Engineer: The target is a Gastropoda protein annotated as beta-lactamase: MLQGCHRLADFLEAVKKEFEMAATIFKTNCDNNKYGHSCFKYGNYKMVGRGGGKDIYQGLDYYLKGCEQEYIPACYNAGRLLQSEQLGSFHNPAKALHLLQHACDQKHAASCYQISGWFIKGVTGIPKDMTKAFEYSKKACDLGDCYSCSNLSQMYKKGEGVEKDAKLAEQYRRRAKELYEEMVEVRRNLELNQ

The starting nanobody is: QVQLVESGGGSVQPGESLRLSCQASGRISDNLIMAWYRQAPGKQRELVARILSAGLAGYGDSAWGRFTISRDNTRNTVYLQMTSLNVEDTAVYYCNGEVYSGSTLEPRGQYWGRGTQVTVSS

Computed backbone of the complex, before any changes:
């Protein structure tokens, strides 16, 4: 039932373009059946106003519900939103970091990369910390994120967050290039098949 | 069609604590942002705290660090735990439920309780 209702909504969205009905089924399946992927889909609809009006608070609320059910992309989206000062009283950098750390621990590469970016730059409520930036860049690079491998190369080159090492800097630069070329090839193939 | 009834108000001395409750007549779970507002004599109504249906809380400046909002969806109840009260917290406290803006199923709207008086004085 849970997966069946979700697949019906996916069909209505992708084939019939009946976004209002798809949104209703995603929301109902999230609310009544606690199906995390449906929670995530409804969150997406609210973020862009598909199948109804746009509402970033409802989008966040449904991403949080999806994350509670261990649908990891929802944790990622909720965490990114919680760092936004546009949320006013709901802005919560500590929870943002917590949710992305959870997603990163579950091998979600983009979450590891996002955390590393916050520690490299320093953002509201998450001060710059190059030691933690290295840690999360390493996790993301090991998961295949090319941008994180590029950041690691620079960290080894400059000795930021890790002892300077020109050999490892070059090694990670080449790894970043390899991963980037693989990413470009995958995107090209998806575009040709659409 | 949600009715909100506040309780737990009263008179207390500075430094004391008070717990407000808001009982809803209908289900408050998935469609409402629940909140507490307050209005002191001669002042405009101000946000004290909000809570999403997933449980994420947000606080107004006056409440930060001293007040805690929570919700118990099984009892259809929202709470405001207030600590370290001072005279400036004297106000009528209102429970509020707001239907999520832009919902395809629930028109935008708000539900208000009648308020409960909190008085902090020596």
């Amino acid at each position: 039932m849970l997966q069946g209702c979700h697949r019906l909504a996916d069909f209505l969205e992708a084939v019939k373009k009946e976004f209002e009905m798809a949104a209703t089924i995603f929301k109902t399946n999230c609310d009544n059946n606690k199906y995390g992927h449906s929670c995530f889909k409804y969150g997406n609809y609210k973020m862009v106003g598909r199948g109804g009006g746009k509402d970033i608070y409802q989008g966040l609320d449904y991403y949080l519900k999806g994350c509670e059910q261990e649908y990891i992309p929802a944790c990622y989206n909720a965490g990114r939103l919680l760092q936004s000062e546009q949320l006013g009283s709901f802005h919560n950098p500590a929870k943002a970091l917590h949710l992305l750390q959870h997603a990163c621990d579950q091998k979600h590469a983009a979450s590891c990369y996002q955390i590393s970016g916050w520690f490299i730059k320093g953002v509201t409520g998450i001060p710059k910390d190059m030691t933690k930036a290295f840690e999360y860049s390493k996790k993301a690079c090991d998961l295949g994120d090319c941008y994180s491998c590029s950041n690691l190369s620079q960290m080894y080159k400059k000795g930021e967050g890790v002892e300077k090492d020109a050999k490892l800097a070059e090694q990670y630069r080449r790894r970043a290039k390899e991963l980037y070329e693989e990413m470009v090839e995958v995107r090209r193939n998806l575009e040709l098949n659409q | 069609q949600v009715q909100l009834v506040e309780s737990g108000g009263g008179s207390v001395q500075p430094g004391e604590s008070l717990r407000l409750s808001c009982q809803a007549s209908g289900r408050i779970s998935d469609n409402l942002i629940m909140a507490w507002y307050r209005q002191a004599p001669g002042k405009q109504r101000e946000l004290v705290a909000r809570i999403l249906s997933a449980g994420l809380a947000g606080y107004g400046d006056s409440a930060w660090g001293r007040f805690t909002i929570s919700r118990d969806n099984t009892r259809n109840t929202v709470y405001l735990q207030m600590t370290s009260l001072n005279v400036e917290d004297t106000a009528v406290y209102y429970c509020n439920g707001e239907v999520y803006s832009g919902s395809t199923l629930e028109p935008r709207g708000q539900y208000w309780g009648r308020g409960t008086q909190v008085t902090v004085s020596s």

Analyst: Every structure and every effect on binding here is computed from a model's view of the interface, not measured.

Engineer: The first round combines Y59I in the binder's CDR2 with G102R, T104I and E106D in CDR3. What happens?

Analyst: Predicted affinity falls, so the starting design remains the baseline. Binder Y59 originally grazes target S89, and binder G102 brushes target K54 and D55, while the other two make no lasting contact. The variant cannot be placed reliably on the target, and no single swap can be blamed.

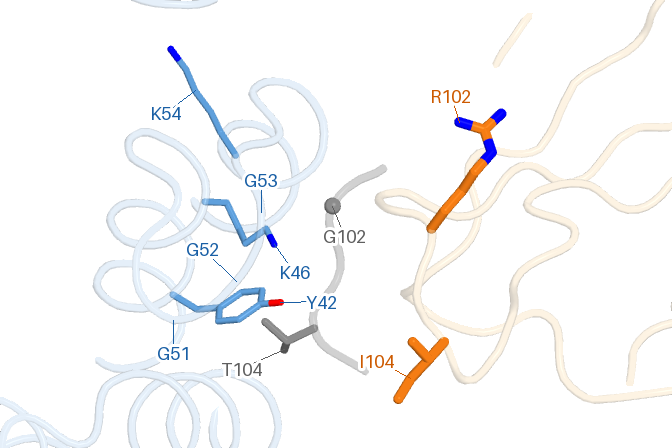
G102R and T104I, laid onto the earlier pose near target Y42, K46 and G51 to K54, with old side chains gray, new ones orange and target residues blue. In every panel, a dashed line is a polar contact in that particular model; the text follows the consensus of the predictions, so the two can differ.

Engineer: What about L52V in CDR2, with S101D, S103Q and T104I in CDR3?

Analyst: The set is predicted to be damaging and is dropped. Binder L52 rests against target L60, D61 and F90, and binder S101 has a backbone hydrogen bond to target D55. Positions 103 and 104 have no regular partner. Valine may be too short for that largely hydrophobic patch, but the swaps are confounded and the new pose is uncertain.

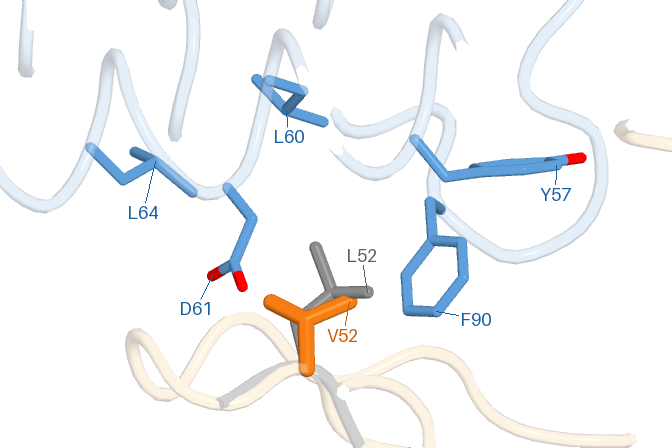
L52V with target Y57, L60, D61, L64 and F90.

Engineer: And G58E alone, in CDR2?

Analyst: Predicted affinity falls sharply, so glycine stays. It lies just within reach of target S89 and F90, and with glutamate no dependable pose emerges. There is probably little room for a long, charged side chain beside that aromatic ring.

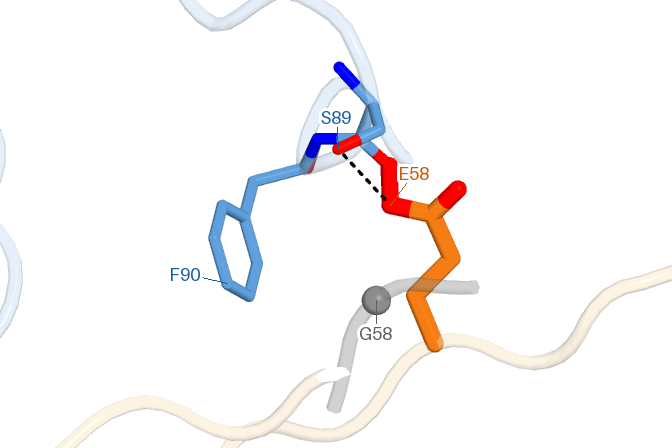
G58E beside target S89 and F90.

Engineer: How does A54R fare in the same loop?

Analyst: It is predicted to be severely damaging and is discarded. Binder A54 makes a backbone hydrogen bond to target D61 and nestles against target L64 and K65. The variant has no clear placement, but arginine plausibly crowds this spot and brings positive charge up against the lysine.

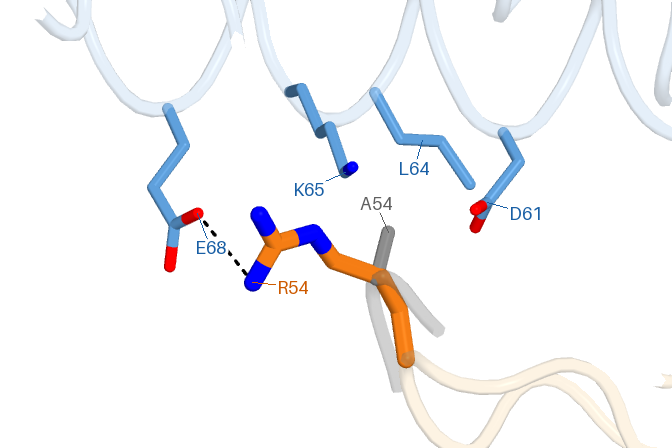
A54R with target D61, L64, K65 and E68.

Engineer: What does S101E do in CDR3?

Analyst: It is predicted to be tolerated, with no gain to change the baseline. The backbone hydrogen bond to target D55 disappears, and glutamate finds no stable partner. Meanwhile, binder R108 forms a salt bridge with that aspartate, and binder R50 leans on and hydrogen bonds to target Y57. These gains may offset the loss.

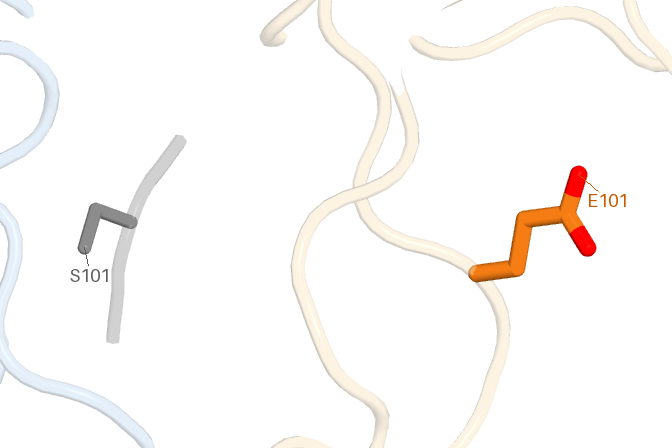
S101E, with the old binder laid onto the new pose.

Engineer: And a neutral amide there, S101N?

Analyst: Predicted affinity is about level, and serine stays. Asparagine only skims target K54 and D55, without the backbone hydrogen bond. That bond seems dispensable in this baseline.

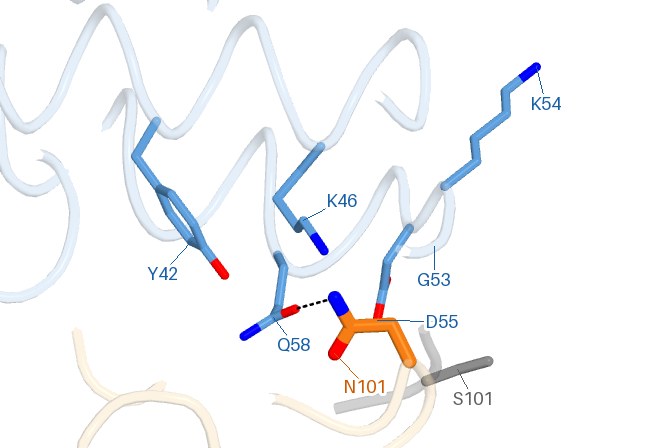
S101N near target Y42, K46, G53, K54, D55 and Q58.

Engineer: Suppose I33Q in CDR1 comes with L52T in CDR2, and Y100L and S103R in CDR3.

Analyst: Predicted affinity decreases steeply, and none is kept. In the baseline, binder I33 lies against target Y57, binder L52 covers target L60, D61 and F90, and binder Y100 grazes target D55 and Q58. Binder S103 is unengaged. Making two hydrophobic contacts polar could be costly, though the variant has no trustworthy pose to confirm it.

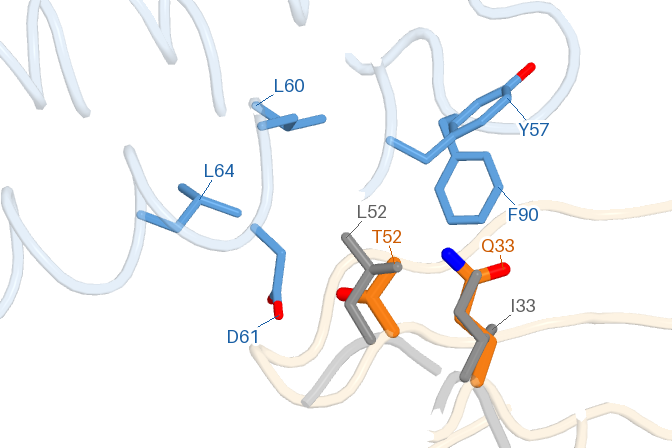
L52T and I33Q with target Y57, L60, D61, L64 and F90.

Engineer: What of I33L, G58E, Y59R and E106Y, spread over all three loops?

Analyst: Together they are predicted to be very damaging, and the baseline holds. The swaps alter residues facing target Y57, S89 and F90, plus the unengaged binder E106, and leave the pose unresolved. G58E does comparable harm alone, so it could be enough to explain this.

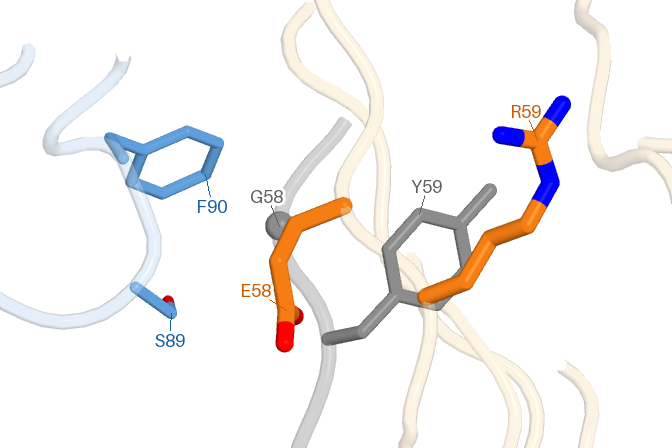
G58E and Y59R beside target S89 and F90.

Engineer: Does Y59L in CDR2 matter by itself?

Analyst: Predicted affinity is essentially unchanged, so the swap is not adopted. Leucine, like tyrosine, makes only glancing contact with target S89, which suggests the aromatic ring is not essential.

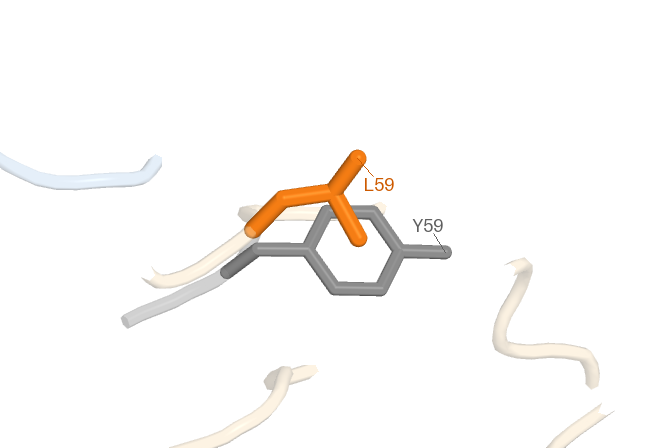
Y59L on the binder.

Engineer: What happens with T104S in CDR3?

Analyst: Predicted affinity rises, and this becomes the baseline. Neither threonine nor serine holds on to the target here, but the pose shifts. Binder L32 settles against target Y57, Q58 and D61, while binder S101 loses its backbone bond to target D55. The benefit looks indirect, and the contacts don't reveal why removing a methyl group moves the binder.

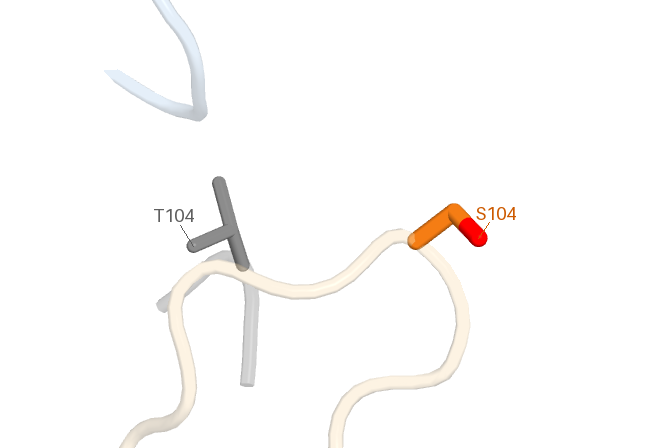
T104S, with the old binder laid onto the new pose.

Engineer: With S104 in place, how does I33L in CDR1 do?

Analyst: Predicted affinity decreases, so isoleucine stays. In this baseline it only brushes target F90, and leucine makes fuller contact. However, binder L32 comes away from target Y57 and D61, and binder L56 from target L82. The local gain apparently costs packing elsewhere.

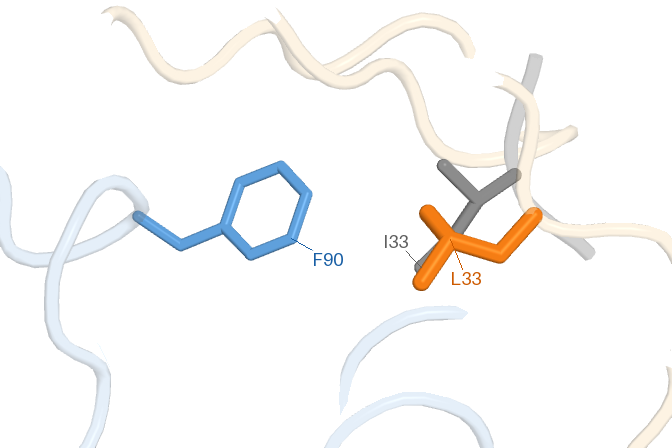
I33L next to target F90.

Engineer: And Y59E, back in CDR2?

Analyst: That swap is predicted to be damaging and is left behind. Glutamate grazes target S89 just as tyrosine does, but the binder shifts. Its L32 leaves target Y57, Q58 and D61, while its N31 meets target Q58 and its Y100 meets target Y57. Since leucine is tolerated in the earlier baseline, the charge may matter more than the missing ring.

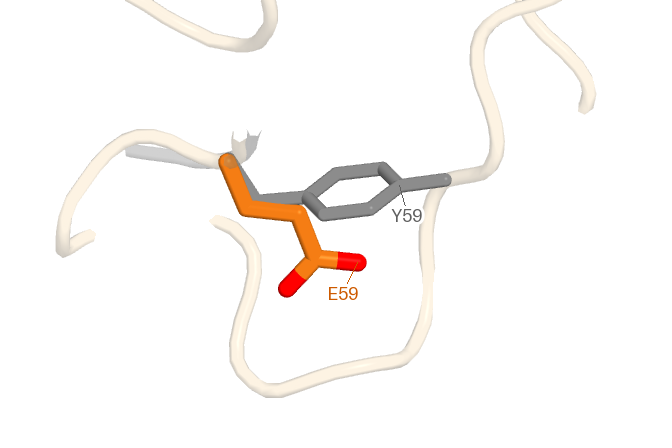
Y59E on the binder.

Engineer: The next round pairs D30S and I33V in CDR1 with S101G and L105R in CDR3. What is the result?

Analyst: The set is predicted to be strongly advantageous, and all four join S104 in the baseline. Of the old residues, only I33 has even a light contact. Now binder S30 hydrogen bonds to target K27 and Y62, binder V33 sits against target F90, binder G101 makes a backbone bond to target D55, and binder R105 just reaches target T24.

Elsewhere, binder N31 gains a backbone bond to target Q58, and binder L56 and Y100 meet target L60 and Y57 respectively, although binder L32 loses its packing. Serine also removes a negative charge that lies near target D31 in the starting design. Smaller residues may let the loops sit closer, but no one swap can take the credit.

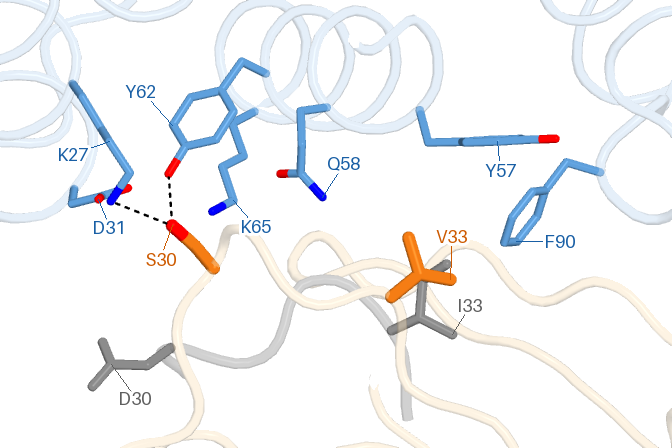
D30S and I33V with target K27, D31, Y57, Q58, Y62, K65 and F90.

Engineer: From there, what about L32R in CDR1, I51L in CDR2, and G101F and G102P in CDR3?

Analyst: Predicted affinity falls a long way, so the baseline stands. Binder G101 and G102 bond through their backbones to target D55 and G53. In the shifted pose both bonds go: phenylalanine skims target K46, and proline lies against target T24, K27 and Y42. Binder positions 32 and 51 lose faint contacts, and binder S30 and N31 lose their hydrogen bonds. Fresh packing by binder N31 and Y100 seems a poor substitute, though the swaps cannot be separated.

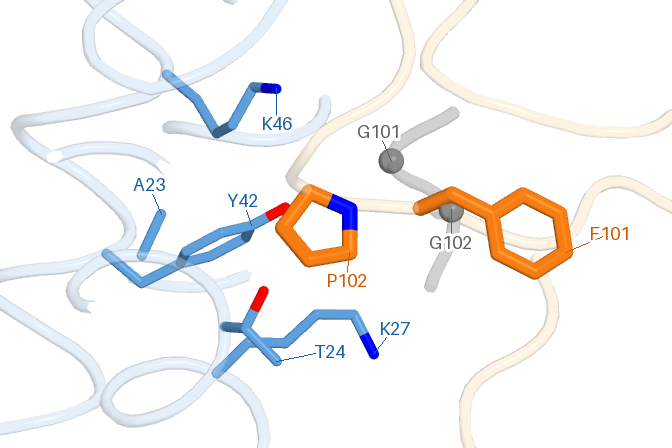
G102P and G101F near target A23, T24, K27, Y42 and K46, with the old binder laid onto the new pose.

Engineer: How about N31D in CDR1, L56Y and G58F in CDR2, and G102Y in CDR3?

Analyst: Predicted affinity decreases greatly, and the set is rejected. In the baseline, binder L56 lies among target L60, L64, L82, F90 and K95, and binder N31 and G102 make backbone bonds. The variant adopts another pose altogether. Binder Y56 contacts target I120, N151, Q154, M155 and E160, binder F58 meets target S150 and Y180, binder D31 forms a salt bridge with target R80, and binder Y102 grazes target Y76. The added rings may not fit the original site.

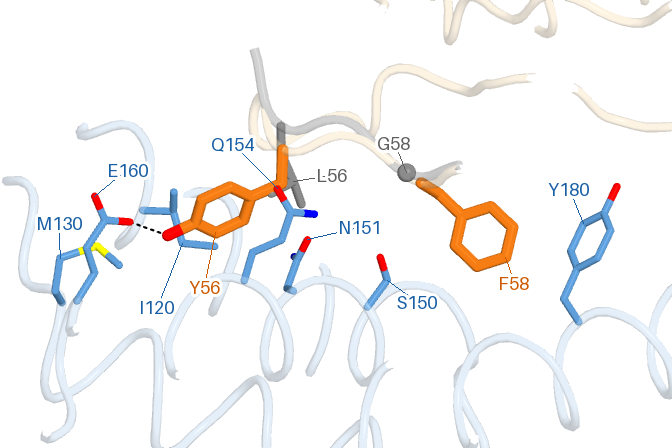
L56Y and G58F near target I120, M130, S150, N151, Q154, E160 and Y180, with the old binder laid onto the new pose.

Engineer: What does G101H do alone in CDR3?

Analyst: It is predicted to be highly damaging, so glycine remains. Histidine lies against target K54 and D55, but the backbone bond to D55 goes, as does the one between binder G102 and target G53. Binder N31 trades its backbone bond to target Q58 for another hydrogen bond. The starting design tolerates glutamate or asparagine at 101, so the need for a small residue may be specific to this loop arrangement.

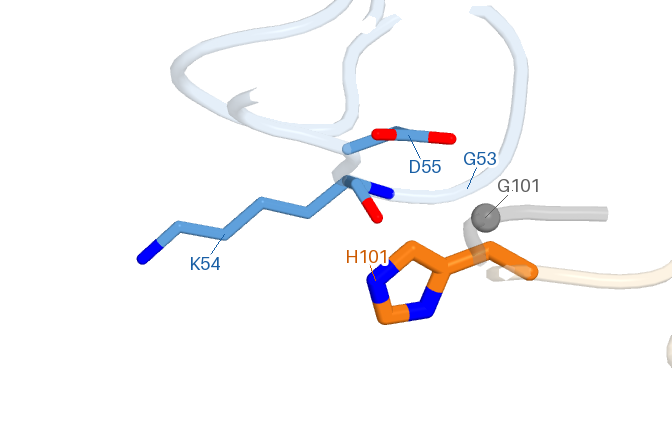
G101H with target G53, K54 and D55.

Engineer: And S53D in CDR2?

Analyst: Predicted affinity falls heavily, and serine is retained. It has a backbone hydrogen bond to target D61 and a hydrogen bond to target K65. Aspartate gains a salt bridge with that lysine, but sits close to the like charge of target D61. Binder N31, R50 and L56 also lose contacts with target Q58, L87 and L60 respectively. Repulsion probably outweighs the new pairing.

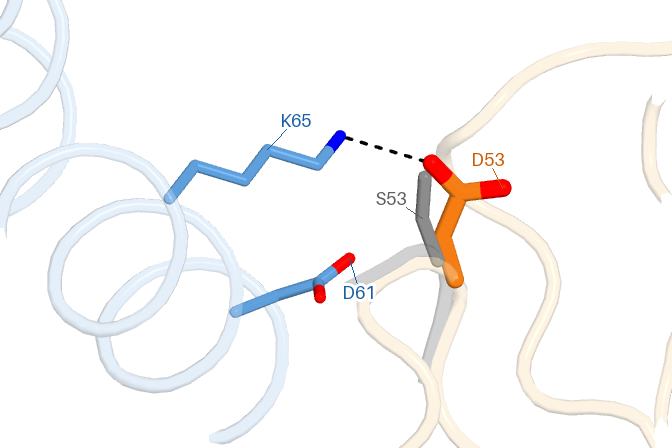
S53D with target D61 and K65.

Engineer: What happens with Y100W in CDR3?

Analyst: Predicted affinity decreases, so tyrosine stays. Tryptophan preserves the packing against target Y57 and adds a backbone hydrogen bond to target D55, so the contacts don't explain the decline.

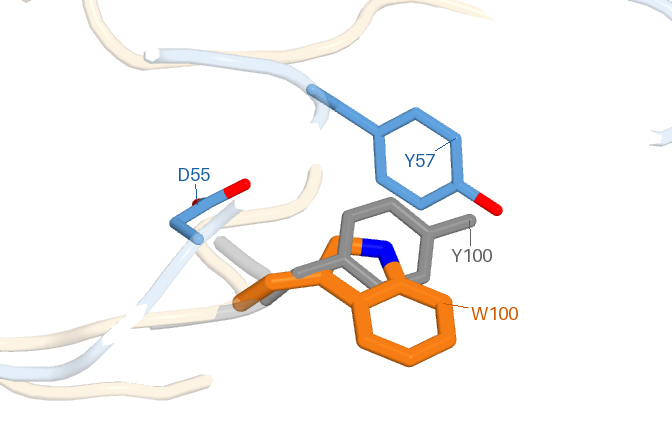
Y100W with target D55 and Y57.

Engineer: Which design comes out best overall?

Analyst: The one carrying D30S, I33V, S101G, T104S and L105R. Its predicted affinity is far above the start, and its interface is modelled with moderate confidence.

Its sequence is: QVQLVESGGGSVQPGESLRLSCQASGRISSNLVMAWYRQAPGKQRELVARILSAGLAGYGDSAWGRFTISRDNTRNTVYLQMTSLNVEDTAVYYCNGEVYGGSSREPRGQYWGRGTQVTVSS

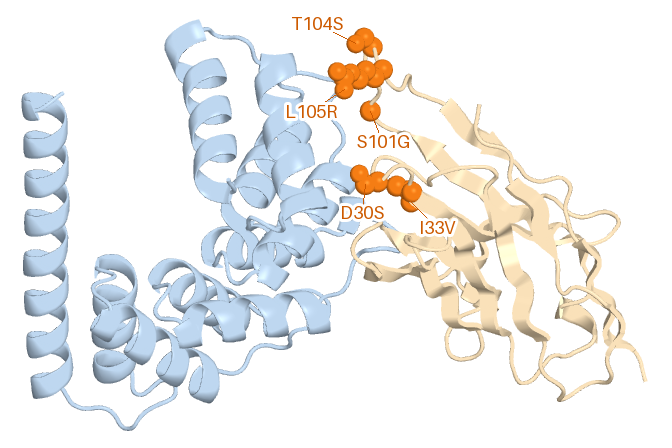
The whole final complex, with the target pale blue, the binder pale orange and side chains that differ from the start as orange spheres.

Engineer: So what does this target want from a binder?

Analyst: The predictions favor aliphatic side chains on the target patch around L60, L64 and F90, supplied by binder L52 and L56 with V33 alongside. Binder R50 and Y100 lie against target Y57, and the arginine also hydrogen bonds to target S89 and the backbone of target L87. Facing target D61 and K65, they favor the small, uncharged binder S53 and A54.

Around that core, the best model is held by hydrogen bonds: binder S30 to target K27 and Y62, binder N31 to target Q58, binder G101 and G102 to target D55 and G53, and binder S104 to target E20.

On the binder, the predictions argue against acidic residues at 53, 58 and 59, arginine at 54, leucine at 33, tryptophan at 100, and bulk at 101 once the glycine pair is seated. Overall, they favor compact side chains that preserve the backbone hydrogen bonds around the hydrophobic core.